A protein surface crowded with arginine, lysine and glutamate poses a difficult chemical problem. Its charges offer salt bridges and hydrogen bonds, but water already serves them well, and a binder must repay the cost of displacing it. An antibody Fv faced such a surface on holo-[acyl-carrier-protein] synthase. All structures and binding effects described here were computed and would need experiments to confirm them.

Target sequence: MIIGIGSDLCDIRRIEKSLERFGDRFTHKVFTETERTRSERKPDRASSYAKRFAAKEACSKALGTGLKRGVHLAGMGVVNLPSGQPTMALTGGALERLKAMVPEGMEPVIHLSLTDDHPYAQAFVIIEALPKR

Starting antibody: VH: EVQLQESGPSLVKPSQTLSLTCSVTGDSVTSDFWSWIRKFPGNKLEYMGYIEDDGSTTYHPSLKSRISITRDTSKNQYYLQLNSVTTEDTATYYCARGSNIYWGQGTSVTVSS VL: DIVLTQSPATLSVTPGDSVSLSCRASQSVGSSLHWYQQKSHESPRLLIKYASTRLSGIPSRFSGSGSGTDFTLSINSVETEDFGMYFCQQSRKTPLTFGGGTKLEIK

Predicted starting complex, target first:
């Protein structure tokens, strides 16, 4: 059953400005090492960071908290499955919130979709609860 | 070490489809970004597009109606298809990985009757 | 499309000279500008990313500067292996675009 949904639209140009002004200070504060490693290899890195920023915002909305109650940007990381398909890995307060949302006897599954069309990046997050195996 | 090698025909007739293969060794095509870039006579470079590890593609707008970049994970290869070629598509074609740190040797393609 | 204009088109120098290559963008690219070298019969080689970050293995005589619309690649004390083509490339906005190149040749 669906227990959370969130979406976000991020202006890539805002991310470009933060990269120019703050560089590594910005990226290390907001993004996980996995996200930075992947984004720095992309030919147009700002679009990659913007999609990941939108994913974190969308995830915080799907959790129902926003960036409050221990849910921080760095604790919601975009990762890729072996197939290349994106998903989210949560840590800290974000993970604790996710566990609290899941009914007894169930486990969470996070679905993530990312797209961009300059100057905008978009993310869509669905949190599902499924019976434990 | 990562290595890239372009392969395909060196001569293509106008109106046909140009099909090129990039063979990758030393890493998986599902673990990075993979680009096609071409160099025209006169030393002009064009970034044609790329495919991401999740299979999504980004193309040069002037090529979008006739370009396709695909991959085959079982062969560890990715491909360029360019439809309806003209003599203006005569160029050296390069495959490249990531932020363009690893490039193939390039393959020369002439479009002529 | 963002047009990158490189100047001069050809630069003739003697080994040991110091030179600067210019790249101008038709609109701001911030610091999303990169420099490549291509020698005869070789593939392009990335030298500098994001205006000023030199890649590992690139000699320290290469440096990049600039932001916005005006960018410079500098080569202190040109060596014989430095002769060839130099291209700038922007990654601010799709389509990704290259400059027309500067040929660095022996005088």
């Amino acid at each position: 059953m669906i227990i959370g949904i969130g979406s976000d639209l991020c202006d890539i140009r805002r991310i470009e400005k933060s990269l120019e002004r703050f560089g590594d200070r910005f990226t290390h504060k907001v993004f996980t090492e996995t996200e930075r490693t992947r984004s720095e290899r992309k030919p147009d890195r700002a679009s990659s960071y913007a999609k990941r920023f939108a994913a974190k915002e969308a995830c915080s909305k799907a959790l129902g908290t926003g960036l409050k109650r221990g849910v921080h940007l760095a604790g919601m990381g975009v990762v890729n499955l072996p197939s290349g398909q994106p998903t989210m890995a949560l840590t800290g307060g974000a993970l604790e919130r996710l566990k609290a949302m899941v009914p007894e006897g169930m486990e969470p599954v996070i679905h993530l979709s990312l797209t961009d069309d300059h100057p905008y990046a978009q993310a869509f997050v669905i949190i599902e609860a499924l019976p434990k195996r | 070490e990562v290595q890239l090698q372009e392969s395909g025909p060196s001569l293509v007739k106008p109106s046909q489809t140009l099909s090129l293969t990039c063979s990758v060794t030393g890493d998986s095509v599902t673990s990075d970004f993979w680009s096609w870039i071409r160099k025209f006579p006169g030393n002009k470079l064009e970034y044609m597009g790329y495919i991401e590890d999740d299979g999504s593609t980004t193309y040069h707008p002037s090529l979008k109606s006739r370009i396709s970049i695909t991959r085959d994970t079982s062969k560890n290869q990715y491909y360029l298809q360019l439809n309806s070629v003209t003599t203006e598509d005569t160029a050296t074609y390069y495959c490249a990985r990531g932020s363009n740190i690893y490039w193939g040797q390039g393959t020369s393609v002439t479009v002529s009757s | 499309d963002i047009v990158l204009t490189q100047s001069p088109a050809t630069l003739s120098v003697t080994p040991g000279d110091s030179v600067s290559l210019s790249c101008r963008a038709s609109q701001s690219v911030g610091s999303s500008l990169h420099w490549y070298q291509q020698k005869s019969h070789e593939s392009p080689r990335l030298l500098i990313k994001y205006a000023s970050t030199r890649l590992s293995g690139i000699p320290s005589r290469f440096s990049g500067s600039g932001s916005g619309t005006d960018f410079t690649l500098s080569i202190n004390s040109v060596e014989t292996e430095d002769f060839g083509m130099y291209f700038c490339q922007q990654s601010r906005k799709t389509p990704l675009t290259f400059g027309g190149g500067t040929k660095l040749e022996i005088k």

Residues are numbered sequentially along each chain. Antibody residues are marked heavy or light, and all others belong to the target.

At the outset, the heavy chain faced the target's R38 and R41 and the adjoining loop at K42 and P43. The light chain met P43, R45, H118 and a helix bearing E16 and E20. Each round altered the running best, initially this starting antibody.

## Round 1: heavy D32W, light G30Y

The variant with heavy D32W and light G30Y was predicted to be far better able to bind the target. In CDR-H1, the aspartate had formed a salt bridge with target R41, whereas tryptophan simply packed against it. An indole offers arginine a broad face suited to cation–π attraction. In CDR-L1, glycine had only grazed E20, but tyrosine lay against E16 and K17.

The pose also shifted, bringing light S67 into a hydrogen bond with E20 and relieving a like-charge approach between heavy R97 and R41. The gain could not be divided between the substitutions, and both entered the running best.

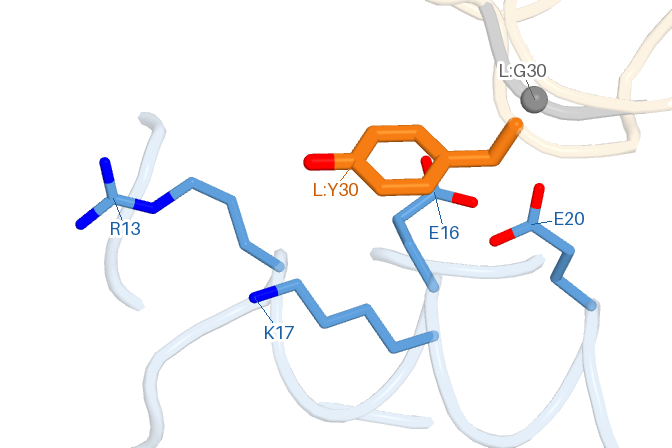
Light G30Y is shown beside target R13, E16, K17 and E20, with the old side chain gray, the new one orange and target residues blue. Here and below, any dashes link polar atoms that lie close in one sampled model; the description keeps to bonds found in a majority of the models.

## Round 2: heavy F33S

For heavy F33S, the computed result was a large loss of binding relative to the running best. The CDR-H1 phenylalanine had packed against target R41, K42 and P43, which serine scarcely reached. Heavy S31 gained a backbone hydrogen bond to R41, but heavy E52 came away from P43. In this setting, apparently, nothing made up for the missing ring, and phenylalanine was retained.

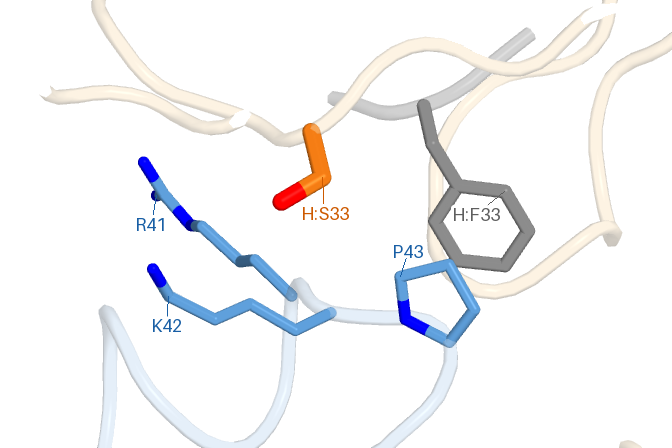
Heavy F33S is shown with target R41, K42 and P43.

## Round 3: heavy E52K, light R92E

With heavy E52K and light R92E in place, the antibody was predicted to underperform the running best. Both substitutions reversed a charge. In CDR-H2, lysine kept contact with target P43 but forfeited the glutamate's salt bridge to K42. In CDR-L3, arginine had paired with E16 and D44 and hydrogen-bonded to H118, while glutamate merely set a negative charge near E16. Either mismatch could have caused the decline, and neither substitution was kept.

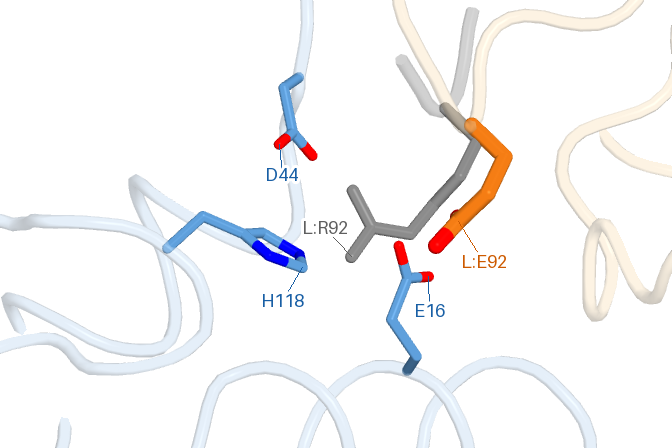
Light R92E is shown with target E16, D44 and H118.

## Round 4: heavy F33L, light Y30D

Under heavy F33L and light Y30D, modelled binding was much worse. The variant could not be placed reliably on the target, so its contacts were unknown. It lacked both the ring that had covered target R41 to P43 and the ring against E16 and K17. Lost packing was a plausible but untested explanation, and the pair was discarded.

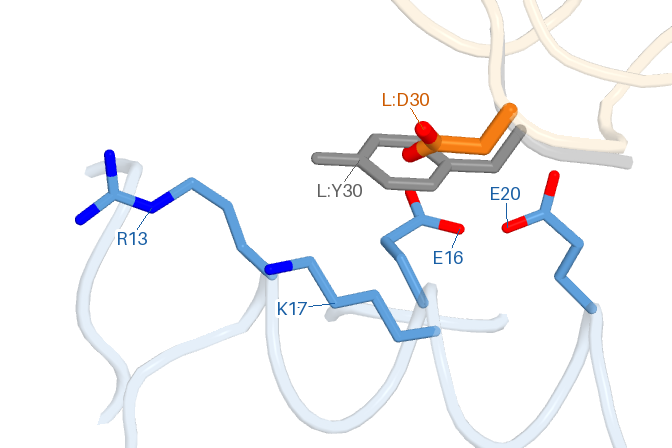
Light Y30D is shown near target R13, E16, K17 and E20, with the variant laid onto the earlier design's pose.

## Round 5: light S32H

Light S32H drew a prediction of greatly weakened binding. Serine at this CDR-L1 position had only brushed target E16, whereas histidine packed against it and formed a hydrogen bond. However, light Y30 lost K17 and light S67 lost E20. The larger side chain may have won its local contact by displacing its neighbors from the helix. Serine stayed.

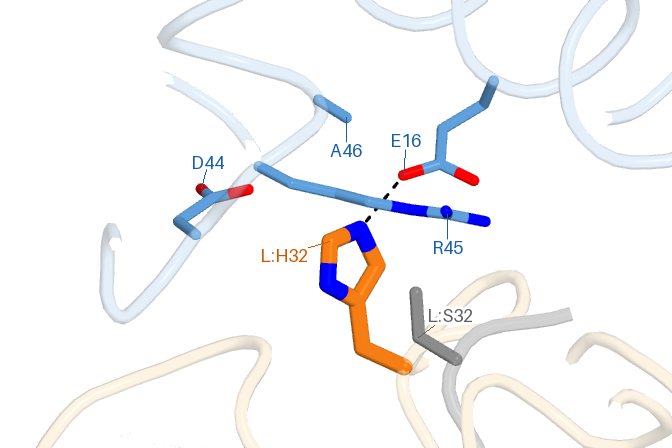
Light S32H is shown with target E16, D44, R45 and A46.

## Round 6: light Y30Q

The light Y30Q variant was expected to be far less able to bind the target. Glutamine still packed against target E16 but no longer against K17, and light R92 lost its bonds to D44 and H118. This substitution isolated the tyrosine's contribution, suggesting that a flexible amide could not replace a broad ring lying across the long side chains of the helix. It was not adopted.

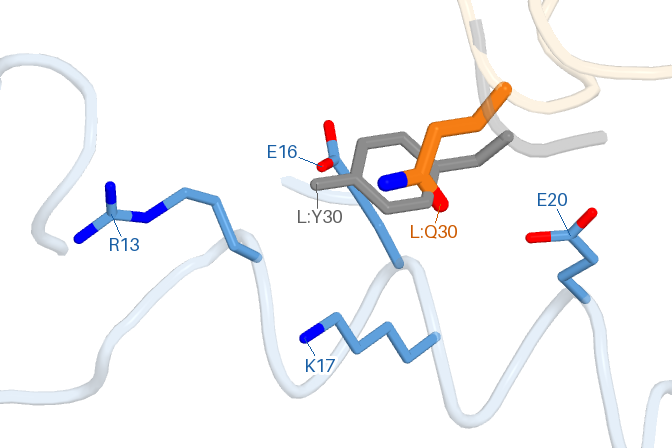
Light Y30Q is shown with target R13, E16, K17 and E20.

## Round 7: heavy W32F

When heavy W32F was examined, predicted binding fell far below the running best. Phenylalanine packed against target R41, as tryptophan had. Heavy S31 and light S91 gained hydrogen bonds, while light S67 stopped packing on E20 and light R92 lost its salt bridge to D44. These changes did not readily explain so large a loss, although the wider, more electron-rich indole may have suited arginine better. Tryptophan remained.

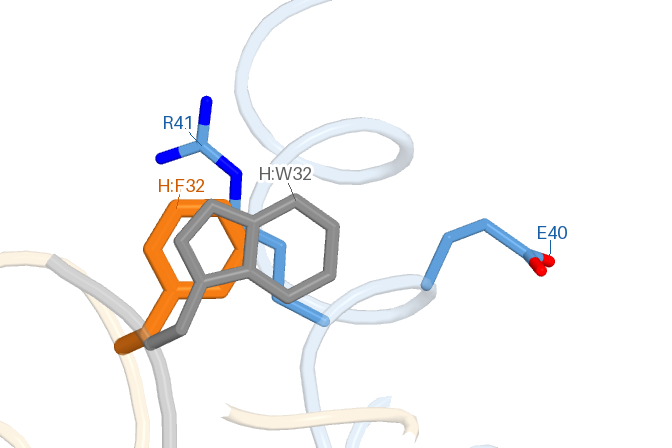
Heavy W32F is shown with target E40 and R41.

## Round 8: light R92T

With light R92T, the antibody was predicted to outbind the running best. Threonine gave up the arginine's salt bridges to target E16 and D44 and its hydrogen bond to H118, but packed against E16 and hydrogen-bonded to it. Across the interface, heavy Y50 gained a hydrogen bond to D44, heavy S31 bonded to R41, and heavy F33 reached R38.

Exposed salt bridges often yield little once desolvation and lost flexibility are paid for, so a compact polar residue may have been the more economical partner. Light R92T joined the running best.

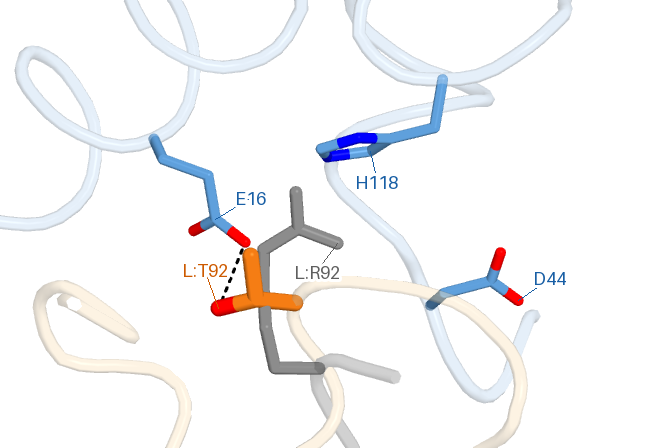
Light R92T is shown with target E16, D44 and H118.

## Round 9: light Y30R, light K93N

Under light Y30R and light K93N, computed binding was much poorer. The tyrosine had by now spread across target R13, E16, K17 and E20, and the CDR-L3 lysine had rested against H118. No dependable pose emerged for the variant. Arginine might have been repelled by R13 and K17, or asparagine might have fallen short of H118, but the effects could not be separated. Both were rejected.

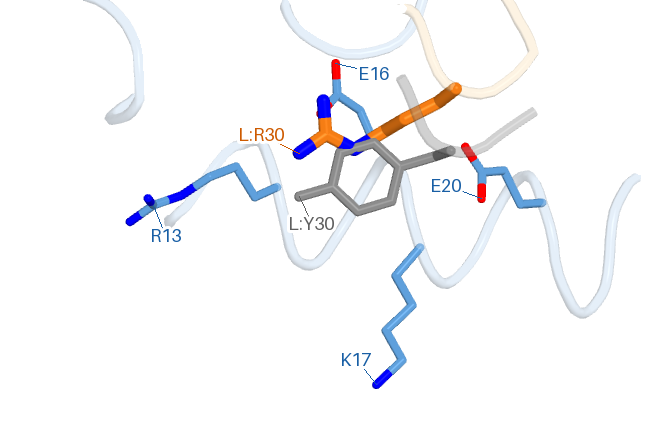
Light Y30R is shown with target R13, E16, K17 and E20.

## Round 10: heavy G98R

For heavy G98R, the prediction was a sharp weakening relative to the running best. This CDR-H3 glycine had lain just within reach of target R41 and P43, and the variant gave no trustworthy bound structure. Arginine could have crowded the space, repelled R41 or strained a loop conformation that required glycine. The running best was unchanged.

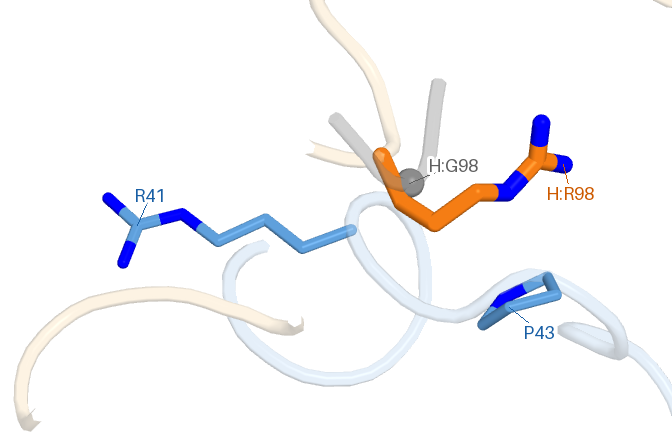
Heavy G98R is shown with target R41 and P43.

## Round 11: light Y30G, light T92L

The variant carrying light Y30G and light T92L was predicted to be much less able to bind. Returning to glycine left light position 30 without a stable target contact. Leucine still packed against target E16 but had no hydroxyl to bond with it, and the hydrogen bond from heavy Y50 to D44 also disappeared. Both substitutions loosened contact with the same helix, so neither could be blamed alone, and neither was kept.

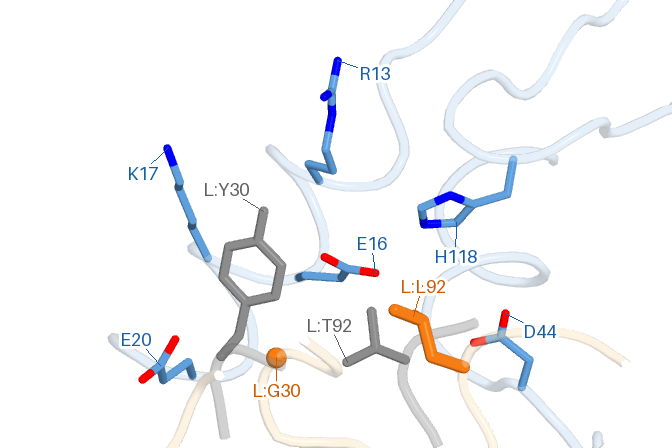
Light Y30G and light T92L are shown with target R13, E16, K17, E20, D44 and H118.

## Round 12: light S91R, light L96V

The modelled result for light S91R with light L96V was a large loss of binding against the running best. In CDR-L3, serine had hydrogen-bonded to the backbone of target P43, whereas arginine hardly touched that residue. Valine lost the leucine's slight contact with P43 and D44. Heavy F33 and heavy E52 also parted from R38, suggesting that a poorer fit around the proline had unsettled the wider interface. The pair was set aside.

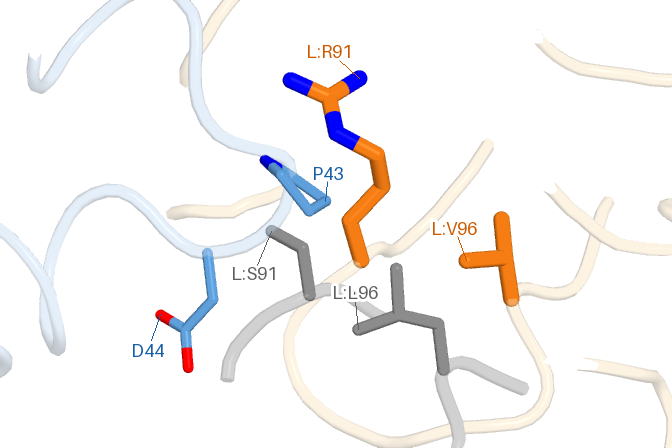
Light S91R and light L96V are shown with target P43 and D44.

## Round 13: light S32N

With light S32N, the antibody was expected to fall well short of the running best. Serine now hydrogen-bonded to target E16, and asparagine did likewise. Yet light T92 lost its own bond to E16, light Y50 lost its bond to R45, and light Y30 left R13. As with histidine, extra bulk seemed to disturb the surrounding contacts, so serine was retained.

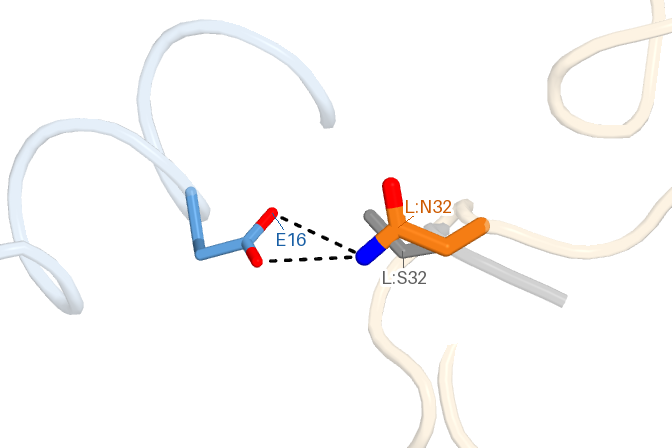
Light S32N is shown with target E16.

## Round 14: heavy D53Q, light Y30E

Under heavy D53Q and light Y30E, predicted binding was far worse. In CDR-H2, glutamine reduced a salt bridge with target R38 to a hydrogen bond, although heavy D54 took up an ionic pairing there. Glutamate at light position 30 packed against E16 and K17 but missed R13 and E20. The shrunken coverage echoed light Y30Q, though the heavy substitution may also have contributed. Neither was carried forward.

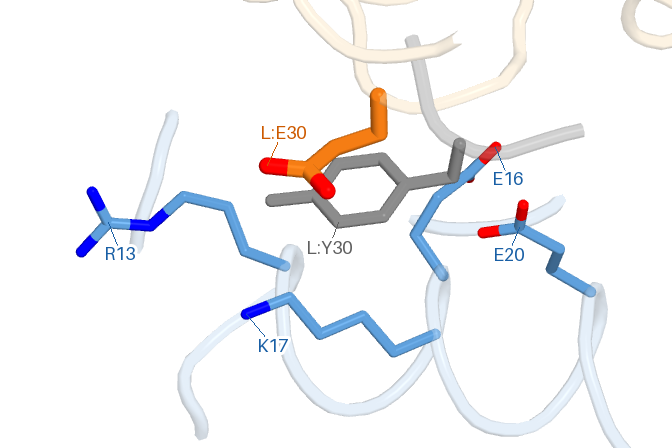
Light Y30E is shown with target R13, E16, K17 and E20.

## Round 15: heavy F33S, heavy S99D

Heavy F33S together with heavy S99D improved predicted binding over the running best. Phenylalanine had packed against target R38, R41, K42 and P43. Serine instead packed against K42 and hydrogen-bonded to the backbone of R41, with a bond directly between the main chains as well. In CDR-H3, heavy position 99 exchanged a glancing contact with R41 for one with E40. Heavy D54 gained a salt bridge to R38, and light L96 settled against P43.

The smaller side chain may have let the backbones meet, something not seen in round 2. The aspartate's own contacts explained little, and because light R92T had also arrived since then, the reversal could not be assigned to heavy S99D alone. Both substitutions were kept.

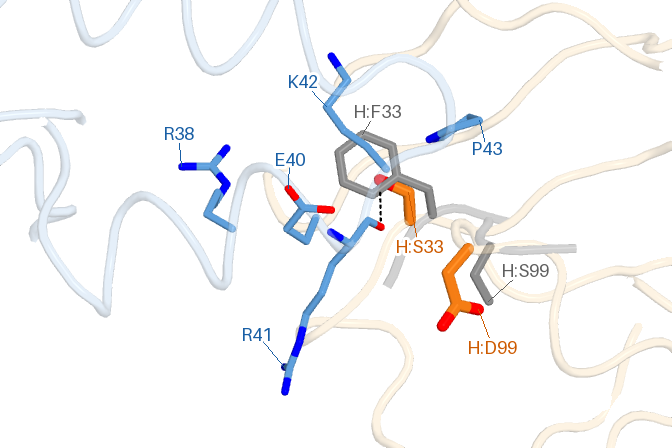
Heavy F33S and heavy S99D are shown with target R38, E40, R41, K42 and P43.

## What the target favored

The best design overall carried heavy D32W, F33S and S99D with light G30Y and R92T. It was predicted to bind far better than the starting antibody, through a confidently modelled interface.

Final antibody: VH: EVQLQESGPSLVKPSQTLSLTCSVTGDSVTSWSWSWIRKFPGNKLEYMGYIEDDGSTTYHPSLKSRISITRDTSKNQYYLQLNSVTTEDTATYYCARGDNIYWGQGTSVTVSS VL: DIVLTQSPATLSVTPGDSVSLSCRASQSVYSSLHWYQQKSHESPRLLIKYASTRLSGIPSRFSGSGSGTDFTLSINSVETEDFGMYFCQQSTKTPLTFGGGTKLEIK

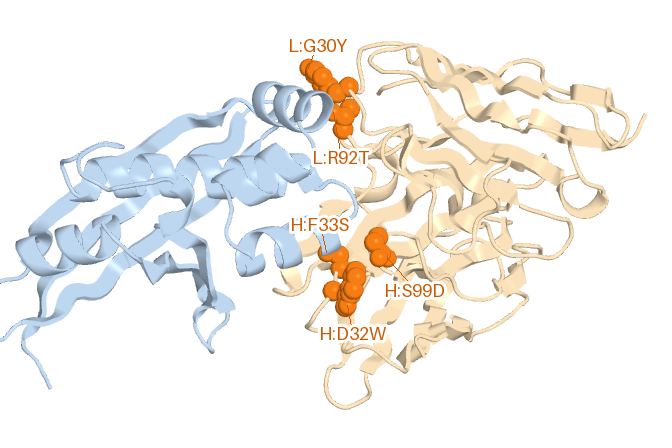
The whole final complex is shown with the target pale blue, the antibody pale orange and side chains that differ from the start as orange spheres.

The predictions favored large aromatic side chains against this charged surface: heavy W32 on target R41, and light Y30 across R13, E16, K17 and E20. Around E16 they favored small hydroxyl residues, light S32 and light T92. Acidic heavy E52, D53 and D54 complemented K42 and R38, while heavy Y47, heavy Y50 and light L96 packed around P43. Heavy S33 supplied backbone hydrogen bonding to R41, but was favored only alongside heavy D99 and light T92.

The predictions argued against shrinking either aromatic anchor, enlarging light S32 or placing arginine at heavy position 98. Paired substitutions also cautioned, less conclusively, against reversing matched charges and disturbing the fit around P43. Overall, they favored side chains that preserved their neighbors' contacts, even at the expense of a salt bridge.